Student: The target is a DUF6197 family protein from Streptomyces, and the binder is a 63-residue miniprotein.

Target sequence: MNEKNLPDRVARDFVHDVEVYVTGMSPPPAGDPMRTVPPLVEEAHELALIRHGKEWLAWGSSGMPLTGEQIAGHVETAAQVLHADGWNPSDTAQRGIRDALVSAEILEGQRFTQDTRWVIEHILNLLIRASTGAPSAFYETWDMHPSRTVGEVYTILAAAAAYARRYGLADAAQPRA
Starting binder sequence: MSERLTEEEIERFSKLSPEEVAALLRRGLKSEDAIEIAERKFGGNLARTVAFLRQIIPYLRAA

Structures and binding effects here are all computed, so experiments might show something different. The first variant is Glu36Tyr, on the binder's helix 3. What does swapping an acid for an aromatic do there?

Tutor: Glu36Tyr is predicted to strengthen binding by a large margin, so it becomes part of the working design. In the starting model, Glu36 forms a salt bridge with the target's Arg51. Tyr36 gives that up and lies against the target's Ala137 and Phe138 instead. Nearby, the binder's Arg40 also comes to rest on Phe138, while Ile35 gains contact with Asp17 and loses Pro135. The binder's Leu5 loses a backbone hydrogen bond to Arg51, and Arg4 is no longer close to Arg129, a residue of like charge. A likely reason for the gain is that an aromatic ring suits the nonpolar Ala137 and Phe138 better than a charged side chain does.

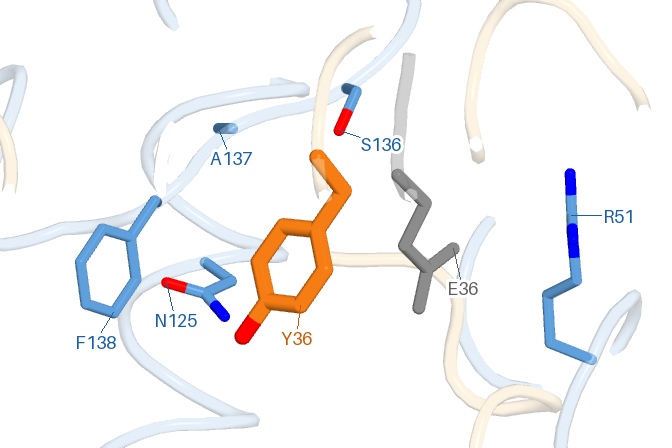
Close-up of Glu36Tyr, with the old side chain in gray, the new one in orange and the target's residues, including Arg51, Ala137 and Phe138, in blue. The close-ups each come from a single predicted structure, whose polar contacts are dashed; a bond that most other predictions lack is treated as absent in the text.

Student: Next door on helix 3 is Ile35. With Tyr36 in place, what happens with Ile35Phe?

Tutor: That substitution is predicted to weaken binding greatly, and the working design keeps Ile35. There, Ile35 touches the target's Asp17, Tyr21 and Ser136. With Phe35 the model doesn't settle on a reliable placement for the binder, so there are no new contacts to interpret. Phe is bulkier than Ile, and the space may not accommodate it, but this prediction alone can't show that.

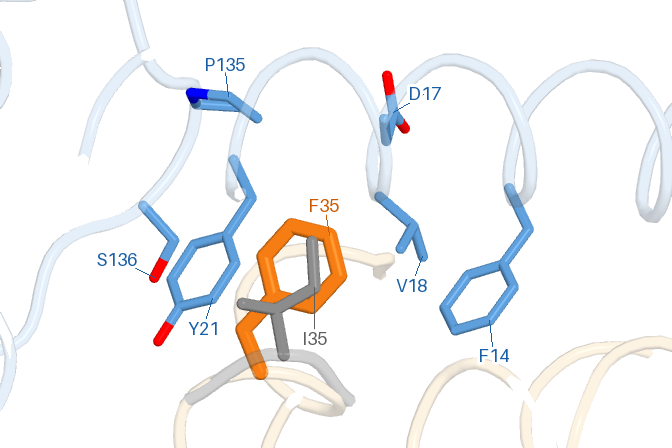
Close-up of Ile35Phe, with the target's Phe14, Asp17, Val18, Tyr21, Pro135 and Ser136.

Student: Arg4 sits in the loop near the binder's start. What does Arg4Tyr do?

Tutor: It is predicted to strengthen binding, a clear gain though not described as a large one, and Tyr4 joins Tyr36 in the working design. Arg4 only grazes the target's Arg51. Tyr4 reaches two histidines of the target, His52 and His122, and packs against them. Elsewhere, the binder's Lys30 moves close to Arg51, which puts two positive charges near each other. The overall gain probably reflects an aromatic side chain finding aromatic partners where a positive charge had only another positive charge beside it.

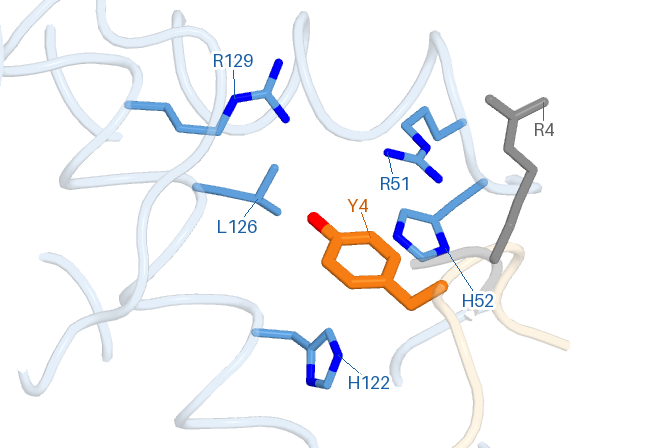
Close-up of Arg4Tyr, with the target's Arg51, His52, His122, Leu126 and Arg129.

Student: Helix 4 carries Leu46. How does Leu46Arg fare, a long charged side chain in place of a compact greasy one?

Tutor: Binding is predicted to weaken greatly, so Leu46 stays. In the working design it packs against the target's Tyr21, Met25 and Thr141. Once Arg is there, the model again finds no placement it can be sure of. The surroundings of Leu46 are largely nonpolar, which is a plausible reason for a charged side chain to be a poor replacement.

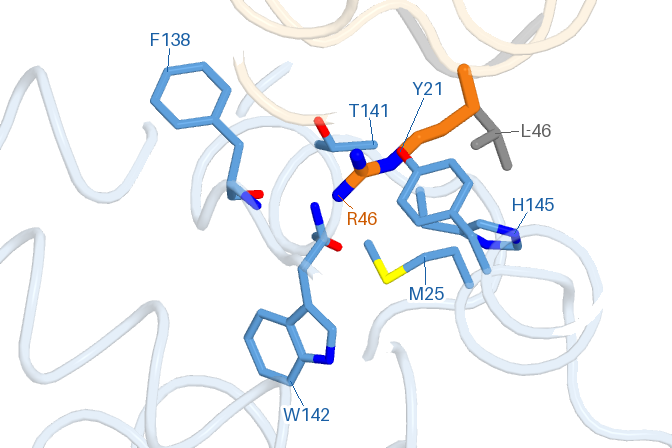
Close-up of Leu46Arg, with the variant laid onto the earlier design's pose and the target's Tyr21, Met25, Phe138, Thr141, Trp142 and His145 shown.

Student: Just before helix 4, in a loop, is Gly43. What about Gly43Asp?

Tutor: No real change in binding is predicted, and the working design stays as it is. Gly43 makes only marginal contact with the target's Phe138 and Met144, and Asp43 does the same. With so little contact before or after, the new charge appears to have little to act on.

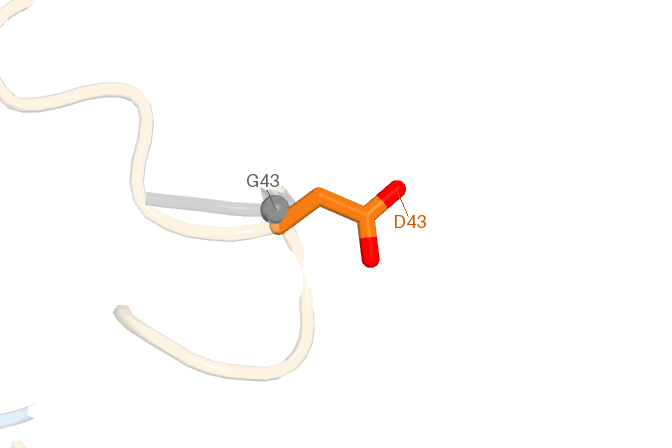
Close-up of Gly43Asp, where no target residue is close enough to be drawn.

Student: Ile35Phe was first tried before Tyr4 was present. What does it do now that Tyr4 is there?

Tutor: It is still predicted to weaken binding greatly, so Ile35 remains. This time there is a pose to examine. Phe35 lies against the target's Phe14, Asp17, Val18 and Tyr21, but contact with Ser136 is gone. Its neighbors on the binder lose ground too: Ser31 no longer packs against Asp17, and both Tyr36 and Glu39 come away from Ala137. Glu32 gains a salt bridge with the target's Arg129, which evidently doesn't make up for the rest. The larger ring probably makes its own contacts at the expense of those around it.

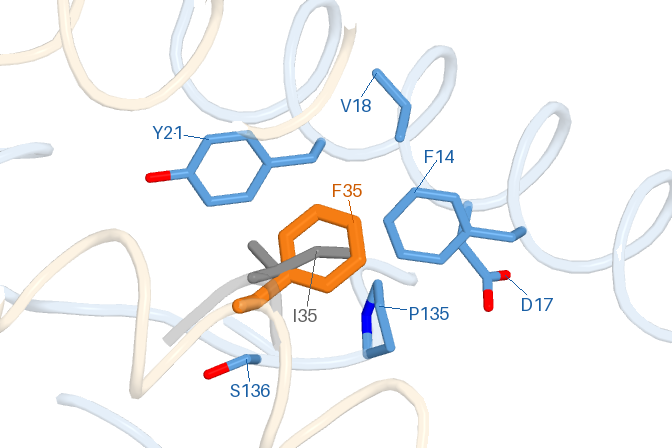
Close-up of Ile35Phe in the design carrying Tyr4, with the target's Phe14, Asp17, Val18, Tyr21, Pro135 and Ser136.

Student: Leu60 is near the end of helix 4. Does Leu60Asn, similar in size but polar, change much?

Tutor: It does: binding is predicted to weaken greatly, and Leu60 is kept. Leu60 packs against the target's Ala11 and Phe14. Asn60 keeps Ala11 and picks up Leu6, but loses Phe14. The binder's Leu25 and Arg26 also gain contact with Leu6, and Lys30 moves away from Arg51. Those shifts don't rescue the variant, probably because a polar amide is a poor match for nonpolar surroundings.

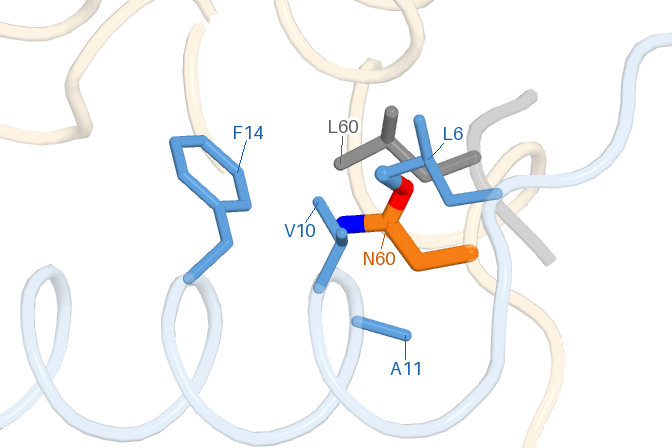
Close-up of Leu60Asn, with the target's Leu6, Val10, Ala11 and Phe14.

Student: Back in the first loop, what is the effect of Glu3Asn?

Tutor: Binding is predicted to stay about the same, so the working design retains Glu3. That residue barely meets the target's Arg51 and His52. Asn3 packs against Arg51, and its backbone forms a hydrogen bond to the same residue. These look like gains, yet they bring no predicted benefit. One possibility is that losing a negative charge near Arg51 offsets them.

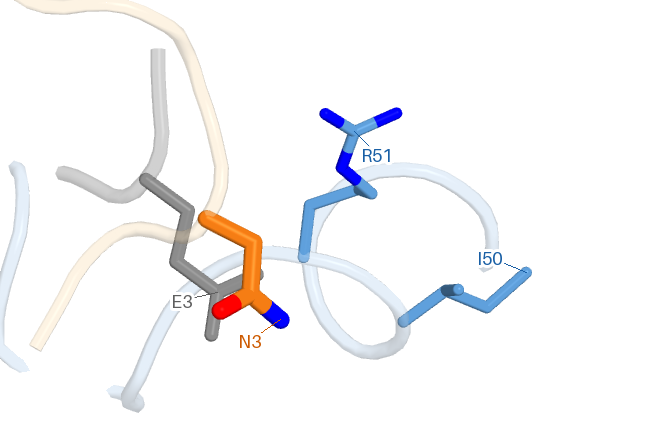
Close-up of Glu3Asn, with the target's Ile50 and Arg51.

Student: Glu39 is on helix 3. Would Glu39Leu be tolerated?

Tutor: The prediction is a large weakening, and Glu39 stays in the working design. Glu39 is among the busiest residues in the interface: it hydrogen-bonds to the target's Tyr21, Ser136 and Thr141, its side chain also bonds to the backbone of Phe138, and it packs against Tyr21, Ala137 and Phe138. With Leu39 the model gives no dependable pose. Leu's side chain cannot form hydrogen bonds, so the loss of that network is a reasonable explanation.

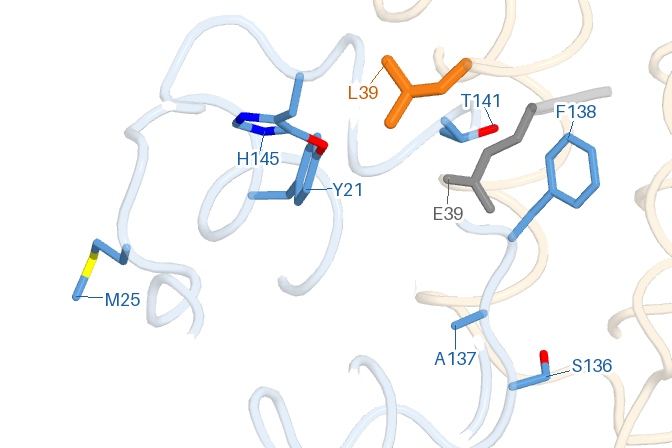
Close-up of Glu39Leu, with the target's Tyr21, Met25, Ser136, Ala137, Phe138, Thr141 and His145.

Student: Another acid on helix 3 is Asp33. What does Asp33Trp do?

Tutor: Asp33Trp is predicted to weaken binding, though not as severely as Glu39Leu, and Asp33 is retained. Asp33 forms a salt bridge with the target's Arg51, whereas Trp33 has only slight contact with that arginine. Lys30 is no longer near Arg51, and the binder's Thr49 loses its contact with Tyr21. The likeliest cost is the missing negative charge opposite Arg51.

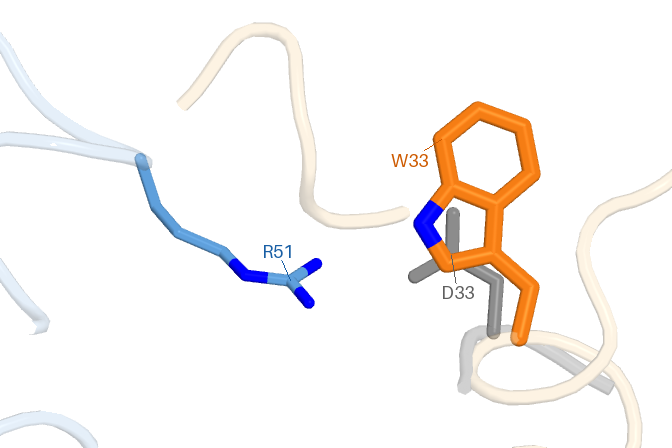
Close-up of Asp33Trp, with the target's Arg51.

Student: On helix 4, Ile56 could become aromatic. How does Ile56Phe turn out?

Tutor: Binding is predicted to weaken greatly, so Ile56 is kept. At the position itself little seems to change, since Ile56 and Phe56 both pack against the target's Phe14. The differences lie elsewhere: Glu32 loses a salt bridge with Arg51, Tyr36 loses Ala137, and Lys30 is no longer near Arg51. Perhaps the extra bulk shifts the binder slightly, but the contacts don't establish that.

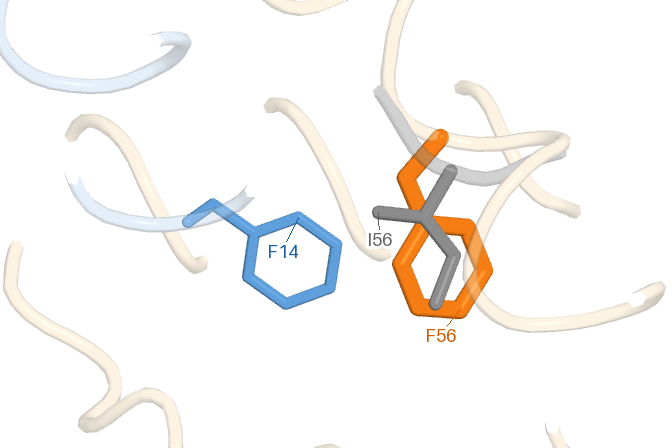
Close-up of Ile56Phe, with the target's Phe14.

Student: Returning to position 35, what about Ile35Met, which is longer but not a ring?

Tutor: This one is also predicted to weaken binding, but less than Phe does, and Ile35 stays. Met35 touches more of the target than Ile35 does, keeping Asp17, Tyr21 and Ser136 and adding Val18 and Pro135. The binder's Gly44 also gains a backbone hydrogen bond to Thr141. Against that, Tyr36 loses Ala137 and Glu39 loses its hydrogen bond to Thr141. As with Phe, the longer side chain may be disturbing its neighbors.

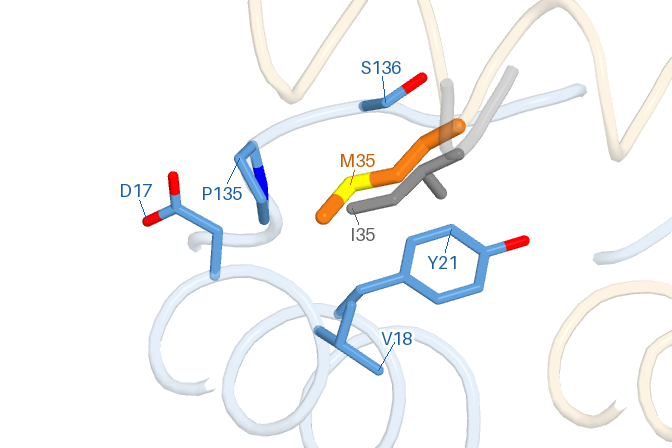
Close-up of Ile35Met, with the target's Asp17, Val18, Tyr21, Pro135 and Ser136.

Student: Arg54 on helix 4 could be swapped for the other long positive residue. What does Arg54Lys do?

Tutor: Practically nothing, according to the prediction, so Arg54 is left in place. Arg54 forms a salt bridge with the target's Glu19, while Lys54 has no lasting contact with the target. In this variant Glu3 gains a backbone hydrogen bond to Arg51, and Lys30 moves away from that residue. The salt bridge with Glu19 may simply contribute little, or the other shifts may compensate for it.

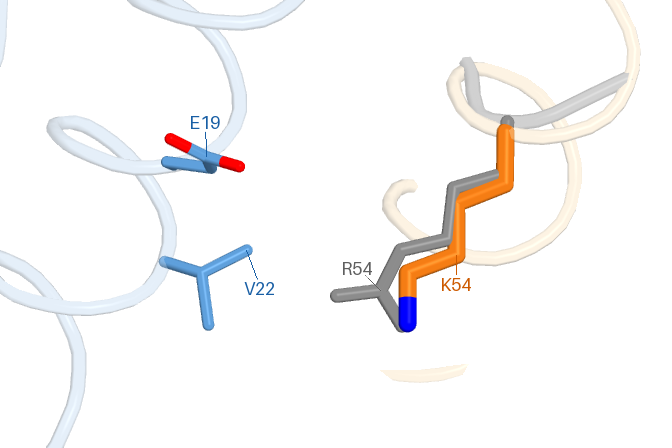
Close-up of Arg54Lys, with the target's Glu19 and Val22.

Student: Gly43 again, this time with a long nonpolar side chain: what is predicted for Gly43Met?

Tutor: A weakening, so the working design keeps glycine. Met43 has the same fleeting contact with Phe138 and Met144 that Gly43 has. Elsewhere, Tyr4 gains contact with Arg51 and Lys30 moves away from it, neither of which looks harmful. The contacts don't explain this result.

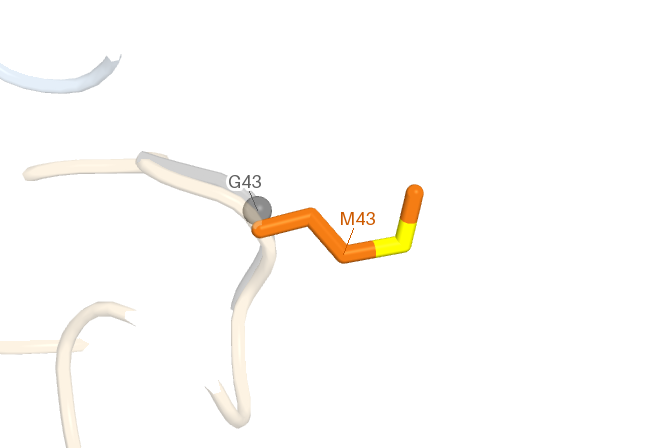
Close-up of Gly43Met, where no target residue is close enough to be drawn.

Student: Phe and Met are both larger or longer than Ile35. What about a smaller side chain, Ile35Val?

Tutor: Binding is predicted to weaken greatly here as well, and Ile35 holds its place. Val35 keeps only Tyr21, losing Asp17 and Ser136, and Tyr36 again comes away from Ala137. Val is one carbon shorter than Ile, so it probably fills the space less well.

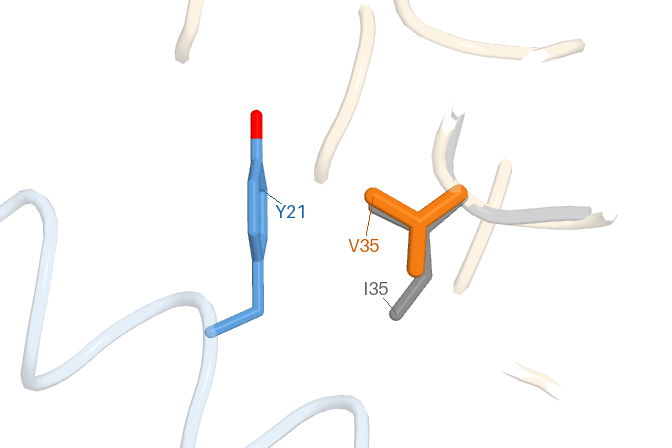
Close-up of Ile35Val, with the old binder laid onto the new pose and the target's Tyr21 shown.

Student: Position 46 has been tested with a charge. What does an aromatic do there, as in Leu46Tyr?

Tutor: Leu46Tyr is predicted to strengthen binding, a clear step up, and it enters the working design alongside Tyr4 and Tyr36. Tyr46 keeps all of Leu46's partners, Tyr21, Met25 and Thr141, and adds the target's His145 and Pro146. Around it, Glu32 gains Pro135 and Glu39 packs against Thr141. Tyr4 moves from His122 to Arg51, Lys30 leaves Arg51, and Thr49 loses Tyr21. The gain probably comes from a larger aromatic side chain covering more of the target without introducing a charge.

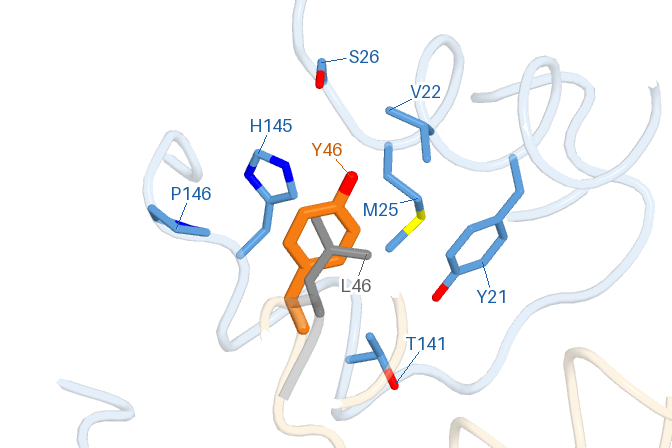
Close-up of Leu46Tyr, with the target's Tyr21, Val22, Met25, Ser26, Thr141, His145 and Pro146.

Student: Does Tyr4 need its hydroxyl? What does Tyr4Phe show?

Tutor: Binding is predicted to be about the same, so Tyr4 stays. In the working design it packs against Arg51. Phe4 lies instead among the target's His52, Trp56, Trp118 and His122. That is a longer list of aromatic partners, but no advantage is predicted. The hydroxyl appears not to matter much, and the ring seems able to settle in more than one way.

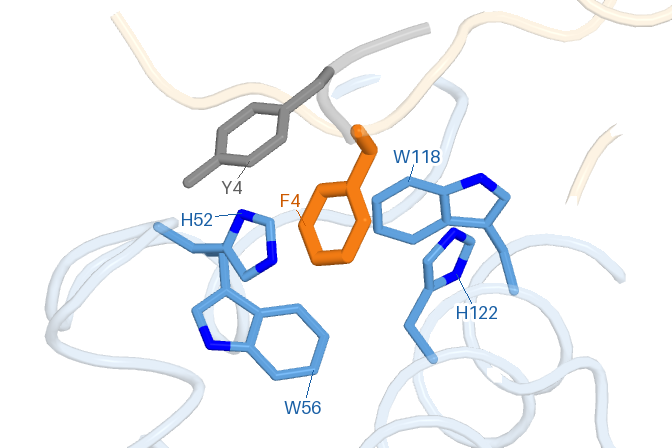
Close-up of Tyr4Phe, with the old binder laid onto the new pose and the target's His52, Trp56, Trp118 and His122 shown.

Student: Which design is the best overall, then?

Tutor: The one carrying Arg4Tyr, Glu36Tyr and Leu46Tyr. It is predicted to bind far more strongly than the starting design, and its modelled interface is a confident one.

Final binder sequence: MSEYLTEEEIERFSKLSPEEVAALLRRGLKSEDAIYIAERKFGGNYARTVAFLRQIIPYLRAA

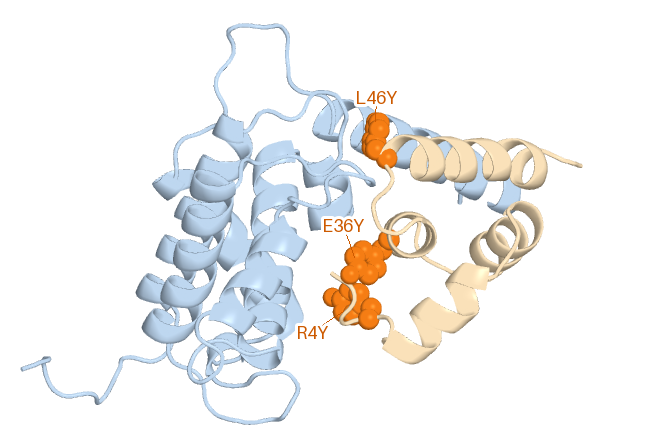
The whole final complex, with the target in pale blue, the binder in pale orange and the side chains that differ from the start as orange spheres.

Student: What does this target want from a binder?

Tutor: The predictions favor a mostly nonpolar face with a few well-placed polar groups. On helix 4, Leu60 and Ile56 meet the target's Phe14. Asn at 60 and Phe at 56 are both expected to cost a great deal, so nonpolar character matters at the first, and at the second a ring is no substitute for Ile. Leu53 and Ile57 also lie against Phe14, though neither has been varied.

Position 35 is the most exacting. Val, Met and Phe are all predicted to be worse than Ile, with Met the least costly, so the predictions favor leaving Ile alone, even when a replacement touches more of the target.

Aromatic side chains are favored at 36, beside Ala137 and Phe138, and at 46, where Tyr reaches His145 and Pro146 but Arg is strongly disfavored. At position 4, an aromatic is favored over Arg, with Tyr and Phe about equal.

Polar groups matter where they have partners. Glu39 should keep its hydrogen bonds around Tyr21, Thr141 and Phe138. Asp33 is better than Trp, perhaps because of its charge near Arg51, though that pairing is not among the final design's main contacts. Yet giving up Glu36's salt bridge with Arg51 came with a large predicted gain, so not every salt bridge is worth protecting.

At the margins, Glu3Asn and Arg54Lys make little predicted difference. Gly43 tolerates Asp but not Met, for reasons the contacts don't reveal. The things to avoid are charge at 46, polarity at 60, a purely nonpolar side chain at 39, and any change of size or shape at 35.